The target is a GDSL esterase/lipase from Aegilops tauschii, a wild relative of wheat. Its binding site combines an exposed strand, a largely nonpolar helical face and neighbouring loops.

Target sequence: GARRIGVTTMPPLGCLPATIRLYGKGRSRTGCLPRLNRDAETFNRKLNATVGALVRRHAGLKVAVFDVYTPLRGLSERPAAHGFAEARRTCCRTGKAGTRVYLCDPATAARMCRNASSYVYFDGVHPSEAANLVVAESLVSAGIDLLT

The starting design is a 63-residue minibinder that pairs its first strand with the target's strand and lays a helix across the rest of the site.

Starting sequence: DELIIIFPMYVDEDSISYEYLKKLILNIGERMKEEGIDVIFKVETSKGTKYFYVDNDKLKEFS

This is the structural model for those sequences.
């Protein structure tokens, strides 16, 4: 069986447009929600500890944590540094406040988003394809490091 | 050596989130293949554990 395993982390939950809408309580700040990001960080810290313990216990087991948190938080906090114009508004906008704005159903997705590469987030919880490529490159680098 | 990438979060197969996860997995797998690395992706779904790989620029489910 496979001897090299990468386990992805939680994303920065406080940076998602949906969570900011639901839990921002009208505080229109430019930053992410710190409480939700602390929850994600706590989970990721426990994941790192668990993976570390597994590696120590099982000789020959190659397991690493693949960090999606850091690159996505960076895109969310400094979108212009990565060529994005928008990290708070979503490319796909379904019109209604509440849950529909958070997820873009397939029927509306093809018509709603013209400048997808300018947005970090496609909808309330999903990065755009352009943002996913940035995250994917980070994961490719981690995978190469695990194999060498 | 084979690489398995595990996404530990649960996803509903009937959701658009599943479609976005599959697109991400395809991007990662294609880039890994350019580096000569074959990757298996493990995803927990509403219909059970699914395993994917990339073949001919398409995401295939491992049975």
């Amino acid at each position: 069986g496979a001897r090299r395993i990468g386990v992805t982390t939680m994303p920065p939950l406080g940076c998602l447009p949906a969570t900011i809408r639901l839990y921002g309580k009208g505080r229109s700040r430019t930053g992410c929600l710190p409480r939700l990001n602390r929850d994600a960080e706590t989970f990721n810290r426990k994941l790192n500890a668990t993976v570390g313990a597994l590696v120590r216990r099982h000789a020959g087991l190659k397991v690493a944590v693949f960090d999606v948190y850091t690159p996505l938080r960076g895109l969310s906090e400094r979108p212009a540094a990565h060529g994005f114009a928008e990290a708070r508004r979503t490319c796909c906008r379904t019109g209604k406040a509440g849950t529909r704005v958070y997820l873009c159903d397939p029927a509306t997705a093809a018509r709603m988003c013209r400048n997808a590469s300018s947005y970090v987030y496609f909808d309330g919880v999903h990065p755009s394809e352009a943002a996913n490529l940035v995250v994917a490159e980070s994961l490719v680098s981690a995978g190469i490091d695990l194999l060498t | 050596d084979e690489l398995i990438i595990i996404f530990p979060m649960y996803v509903d197969e009937d959701s658009i989130s599943y479609e976005y996860l599959k697109k991400l997995i395809l991007n990662i797998g294609e880039r890994m293949k350019e580096e000569g690395i074959d990757v298996i992706f493990k995803v927990e779904t509403s219909k059970g554990t699914k395993y994917f790989y990339v073949d001919n620029d398409k995401l295939k489910e491992f049975s």

All structures and binding effects here are computed predictions, not experimental measurements. Each variant edits the baseline, meaning the best binder so far.

What does M32F do to the binder's affinity for the target? It raises predicted affinity greatly. On the binder's helix, Met32 rests against the target's Val140, whereas Phe32 also reaches Leu139 and Gly143. Glycine has no side chain, so it probably leaves a hollow that the flat, nonpolar ring covers well. M32F enters the baseline.

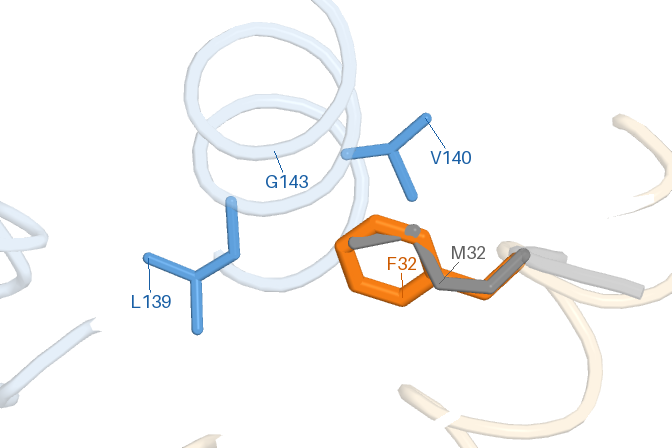
M32F, with the old side chain in gray, the new one in orange, and target residues Leu139, Val140 and Gly143 in blue. Dashes in these pictures mark polar contacts in a single prediction; the discussion ignores those that don't recur across predictions.

Would Y20M help or hurt the interaction? It is predicted to hurt badly. The binder's helical Tyr20 lies against the target's Phe122 and His126 and hydrogen-bonds to the backbone of its Cys104. Methionine keeps the packing partners but gives up both the bond and the aromatic ring, and either loss could matter. Tyr20 stays.

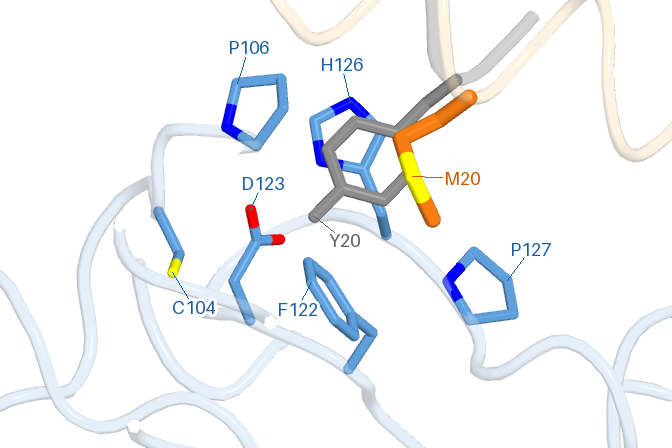
Y20M beside target residues Cys104, Phe122 and His126.

Does the K23M/R31N variant outperform the baseline? No, its modelled binding is far weaker. On the binder's helix, Lys23 has no steady partner, while Met23 meets the target's His126. The binder's Arg31 forms a salt bridge with target Glu137, which the short, neutral Asn31 trades for contact with Ala136. Hydrogen bonds to the target's Thr8 and His126 also disappear elsewhere. Losing the charge pair is a plausible cost, but the edits are not separated, and both are dropped.

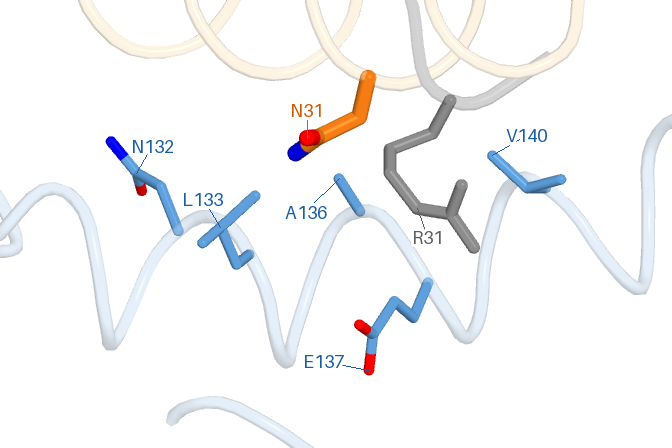
R31N beside target residues Ala136 and Glu137.

Might Y20F/I28M make this a weaker binder? Yes, it is predicted to be much weaker. Lacking a hydroxyl, the binder's Phe20 cannot bond to target Cys104, though it still meets Phe122 and His126. Further along the binder's helix, flexible Met28 touches the target's Ala136 and Leu139 just as branched Ile28 does, but binder Phe32 loses contact with that leucine. Either edit could be responsible, and neither is kept.

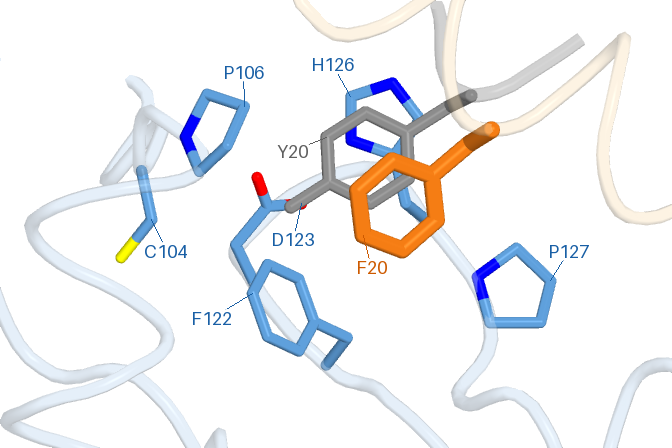
Y20F among target residues Cys104, Phe122 and His126.

What does I6V/Y20H do to affinity? It raises computed affinity. On the binder's strand, Val6 retains isoleucine's backbone bonds to target Gly6 and Thr8 but no longer reaches the target's Ile5. The binder's His20 preserves tyrosine's contacts, adding packing against target Pro106 and a hydrogen bond to Asp123. A compact, polar ring seems suited to these loops, although this variant alone cannot assign the credit. Both edits carry forward.

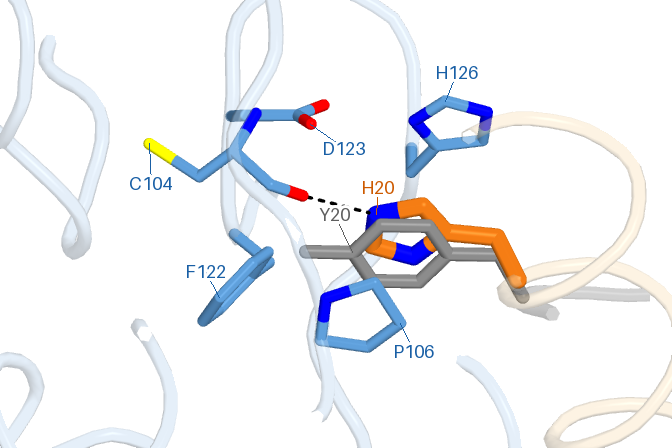
Y20H with target residues Cys104, Pro106, Phe122, Asp123 and His126.

Would L3Y/L24I help or hurt? It hurts severely in the prediction. In the baseline, the binder's strand residue Leu3 lies against target Arg4 and Leu147, and its helical Leu24 against target Asn132. The variant cannot be placed reliably on the target, so there are no new contacts to explain the loss. Both leucines stay.

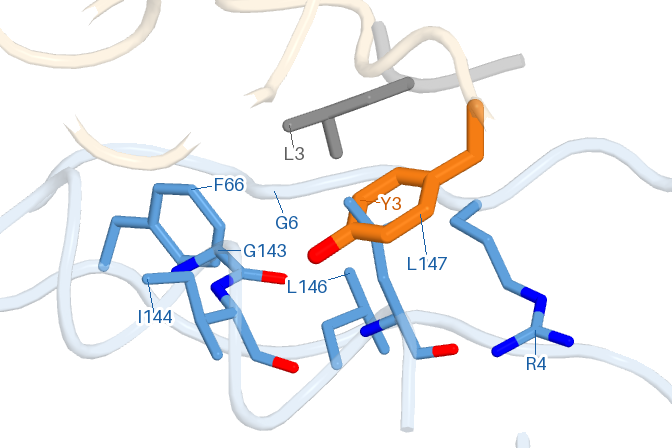
L3Y, laid onto the baseline's pose, near target residues Arg4, Phe66 and Leu147.

Is it fair to say that H20F/F32Y outperforms the baseline? No, its predicted binding falls far short. The binder's Phe20 keeps target Phe122 and His126 as neighbours but loses histidine's links to Cys104, Pro106 and Asp123. Binder Tyr32 packs as phenylalanine does and adds hydrogen bonds to the backbone of target Leu139 and Gly143. New bonds need not repay the cost of taking a hydroxyl out of water, though the blame here cannot be divided. Both edits are discarded.

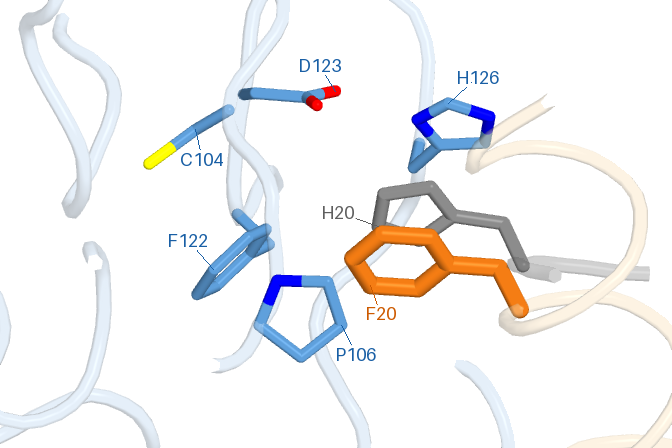
H20F beside target residues Cys104, Pro106 and Asp123.

Does N27L make this a weaker binder? No, it is expected to be stronger. On the binder's helix, Asn27 touches target Leu133, and Leu27 covers Asn132 as well. A nonpolar side chain is probably a better partner for the target's leucine than a polar amide. N27L joins the baseline.

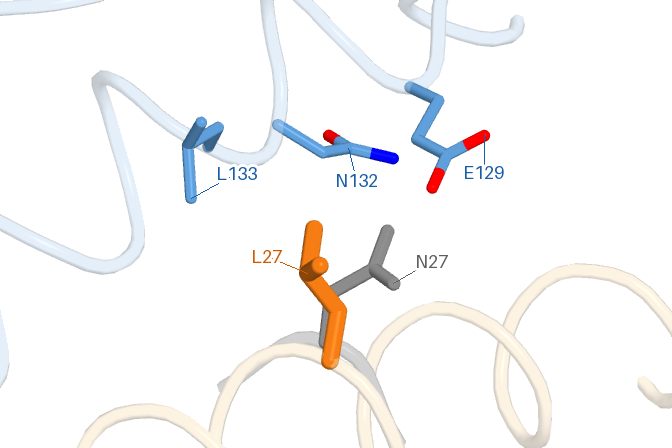
N27L with target residues Glu129, Asn132 and Leu133.

What does D1N/H20F do to affinity? Nothing meaningful, as predicted affinity holds steady. At the binder's tip, Asp1 has a salt bridge to target Arg4 and a hydrogen bond to Ala2, while Asn1 only grazes them. Binder Phe20 loses the bond to target Cys104 but this time keeps Pro106. That bond therefore appears dispensable here, which cautions against blaming it alone for the earlier losses. The baseline is unchanged.

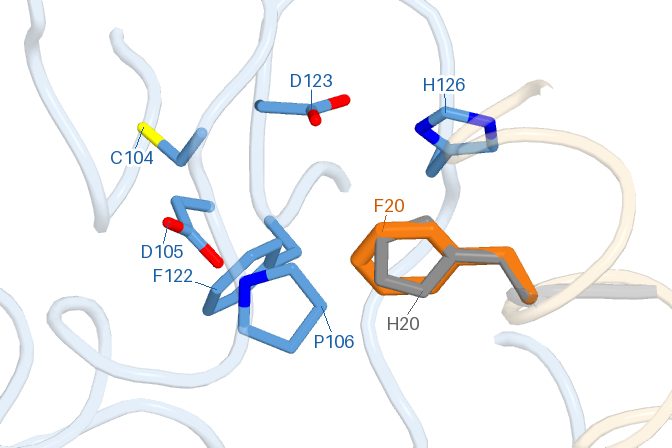
H20F among target residues Cys104, Pro106, Phe122 and His126.

Would E2I help or hurt the interaction? Neither, really, according to the prediction. At the start of the binder's strand, Glu2 forms a salt bridge with target Arg3 and backbone bonds with Ala2 and Arg4. Isoleucine keeps only the Arg4 pairing. The salt bridge may be worth little because water competes for both charges. Glu2 remains.

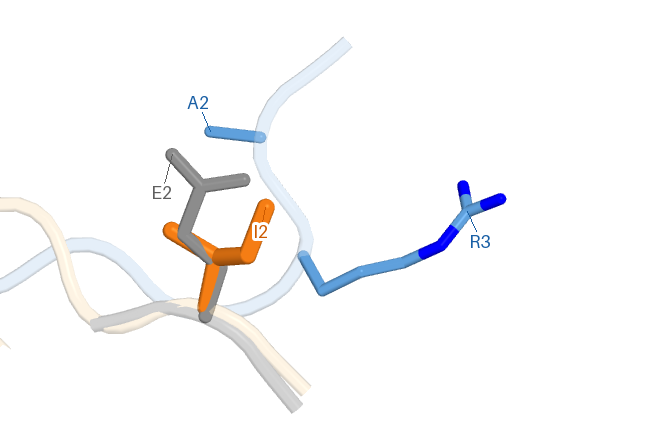
E2I beside target residues Ala2 and Arg3.

Does the I5L variant outperform the baseline? No, its computed binding is weaker. The binder's Ile5 rests on target Phe66, and Leu5 additionally touches Gly6 and Thr8. Nearby, binder Leu3 swaps target Leu147 for Phe66, and binder Glu2 loses its backbone bond to target Ala2. Isoleucine branches close to the backbone, a shape that favors strands and may count for more than the added contacts. Ile5 stays.

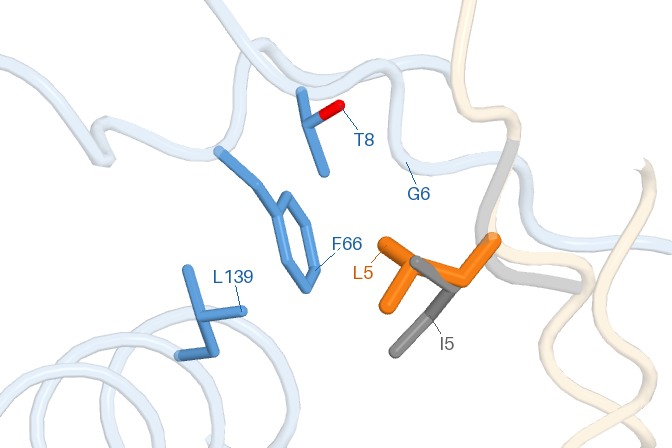
I5L with target residues Gly6, Thr8 and Phe66.

Might F32R weaken the binder? Yes, predicted binding drops sharply. The binder's Phe32 covers target Leu139, Val140 and Gly143, whereas the arginine variant has no dependable bound arrangement. Putting a charge on this nonpolar patch is the likely problem. Phe32 is retained.

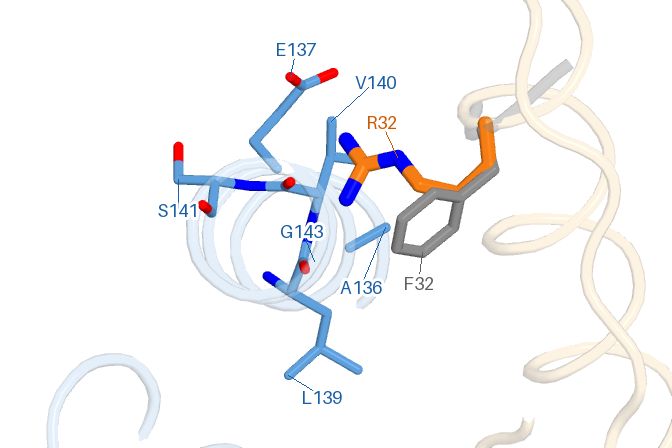
F32R, laid onto the baseline's pose, near target residues Leu139, Val140 and Gly143.

What does K23R/L24F do to affinity? It raises modelled affinity. On the binder's helix, Arg23 leans on target Pro106, as Lys23 does in the current baseline. Binder Phe24 keeps leucine's contact with target Asn132 and extends to Val135. The larger ring plausibly fills nonpolar space, but arginine may contribute too. Both edits enter the baseline.

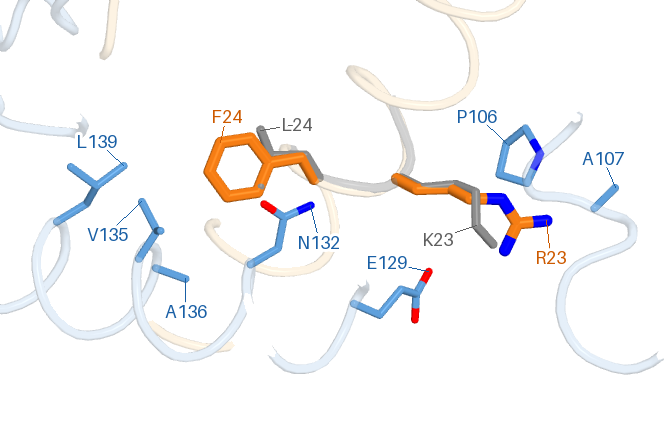
K23R/L24F with target residues Pro106, Asn132 and Val135.

Would I4L help or hurt? Neither, as predicted binding is about the same. The binder's Leu4 keeps isoleucine's backbone bonds to target Arg4 and Gly6 and gains contact with the target's Ile5. Its neighbours lose links to target Ala2 and Leu147, perhaps offsetting that gain. Ile4 stays.

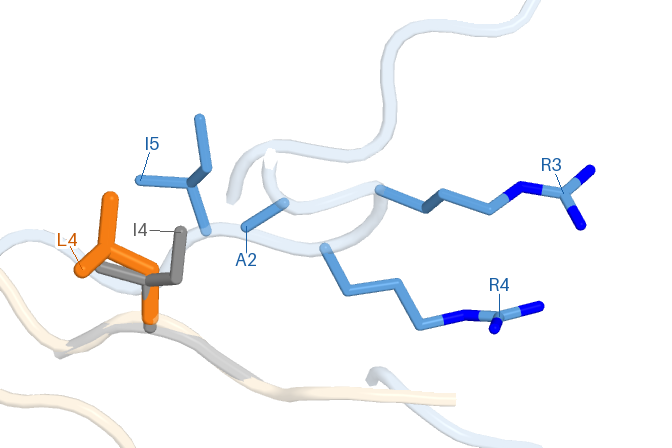
I4L beside target residues Ala2, Arg4 and Ile5.

Can S17D be said to outperform the baseline? No, its computed binding is on par. On the binder's helix, Ser17 and Asp17 each hydrogen-bond to target His126, so the added charge seems to offer nothing extra. Ser17 remains.

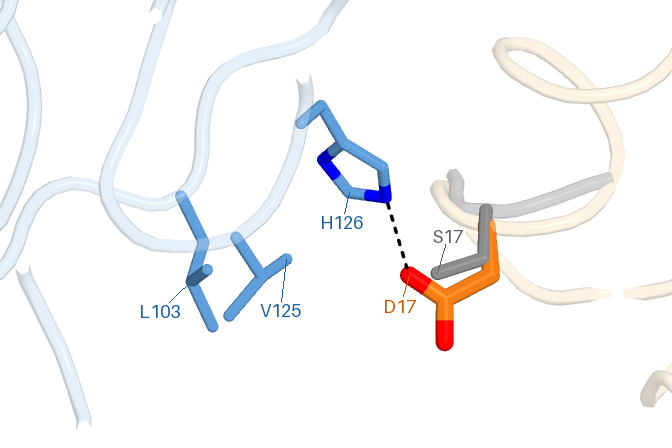
S17D with target residues Leu103, Val125 and His126.

Does I4L/V6I make this a weaker binder? No, it is predicted to be equivalent. Both new side chains on the binder's strand reach the target's Ile5, while neighbouring links to target Ala2 and Leu147 are lost. Backbone pairing at both edited positions persists and probably matters more than the exact side chains. Neither edit is adopted.

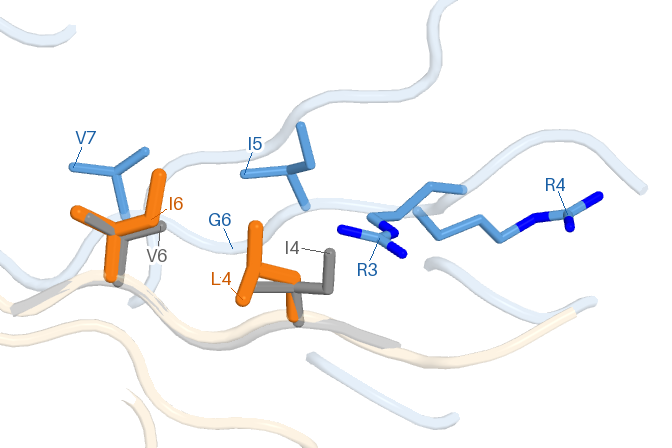
I4L/V6I along target residues Arg4, Ile5, Gly6 and Val7.

What does V6I alone do to affinity? Predicted affinity hardly moves. The binder's Ile6 regains contact with target Ile5 and keeps valine's backbone bonds and packing against target Val7. Since undoing I6V makes so little difference, Y20H probably supplies the gain of that earlier pair, although the baseline has since changed. Val6 stays.

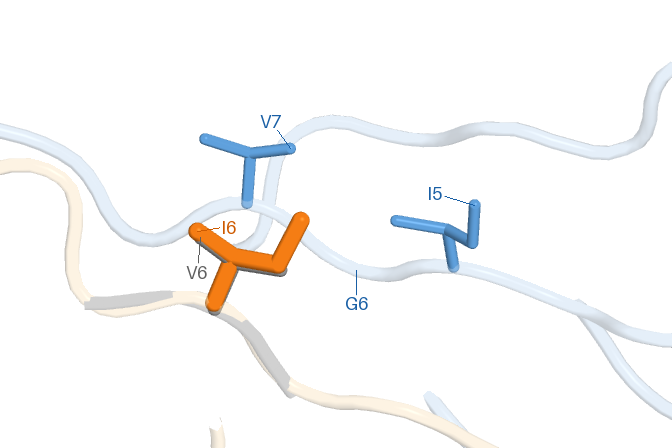
V6I beside target residues Ile5, Gly6 and Val7.

The best design overall carries I6V/Y20H/K23R/L24F/N27L/M32F. It has a confidently modelled interface and is predicted to bind far better than the starting design.

Final sequence: DELIIVFPMYVDEDSISYEHLKRFILLIGERFKEEGIDVIFKVETSKGTKYFYVDNDKLKEFS

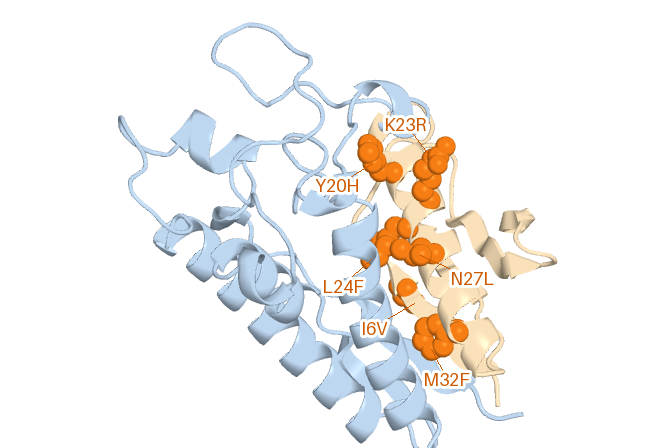
The final complex, with the target in pale blue, the binder in pale orange and side chains that differ from the start as orange spheres.

Against this target, the predictions favor a binder that combines strand pairing with a well-packed helix. On the binder's strand, positions 2, 4 and 6 supply backbone hydrogen bonds and tolerate the swaps tried, while position 5 prefers isoleucine to leucine against target Phe66.

On the binder's helix, the clearest preferences are phenylalanine at 32, over the target's Leu139, Val140 and Gly143, and leucine at 27, beside target Leu133. Binder Arg23 and Phe24 are favored as a pair. Facing the target's loops, position 20 appears to want a ring, with histidine the best supported and phenylalanine tolerated in one setting.

The predictions argue against arginine at binder position 32 and methionine at 20. They also disfavor K23M/R31N, Y20F/I28M, L3Y/L24I and H20F/F32Y as pairs, so keeping the binder's Leu3, Ile28 and Arg31 is the cautious choice.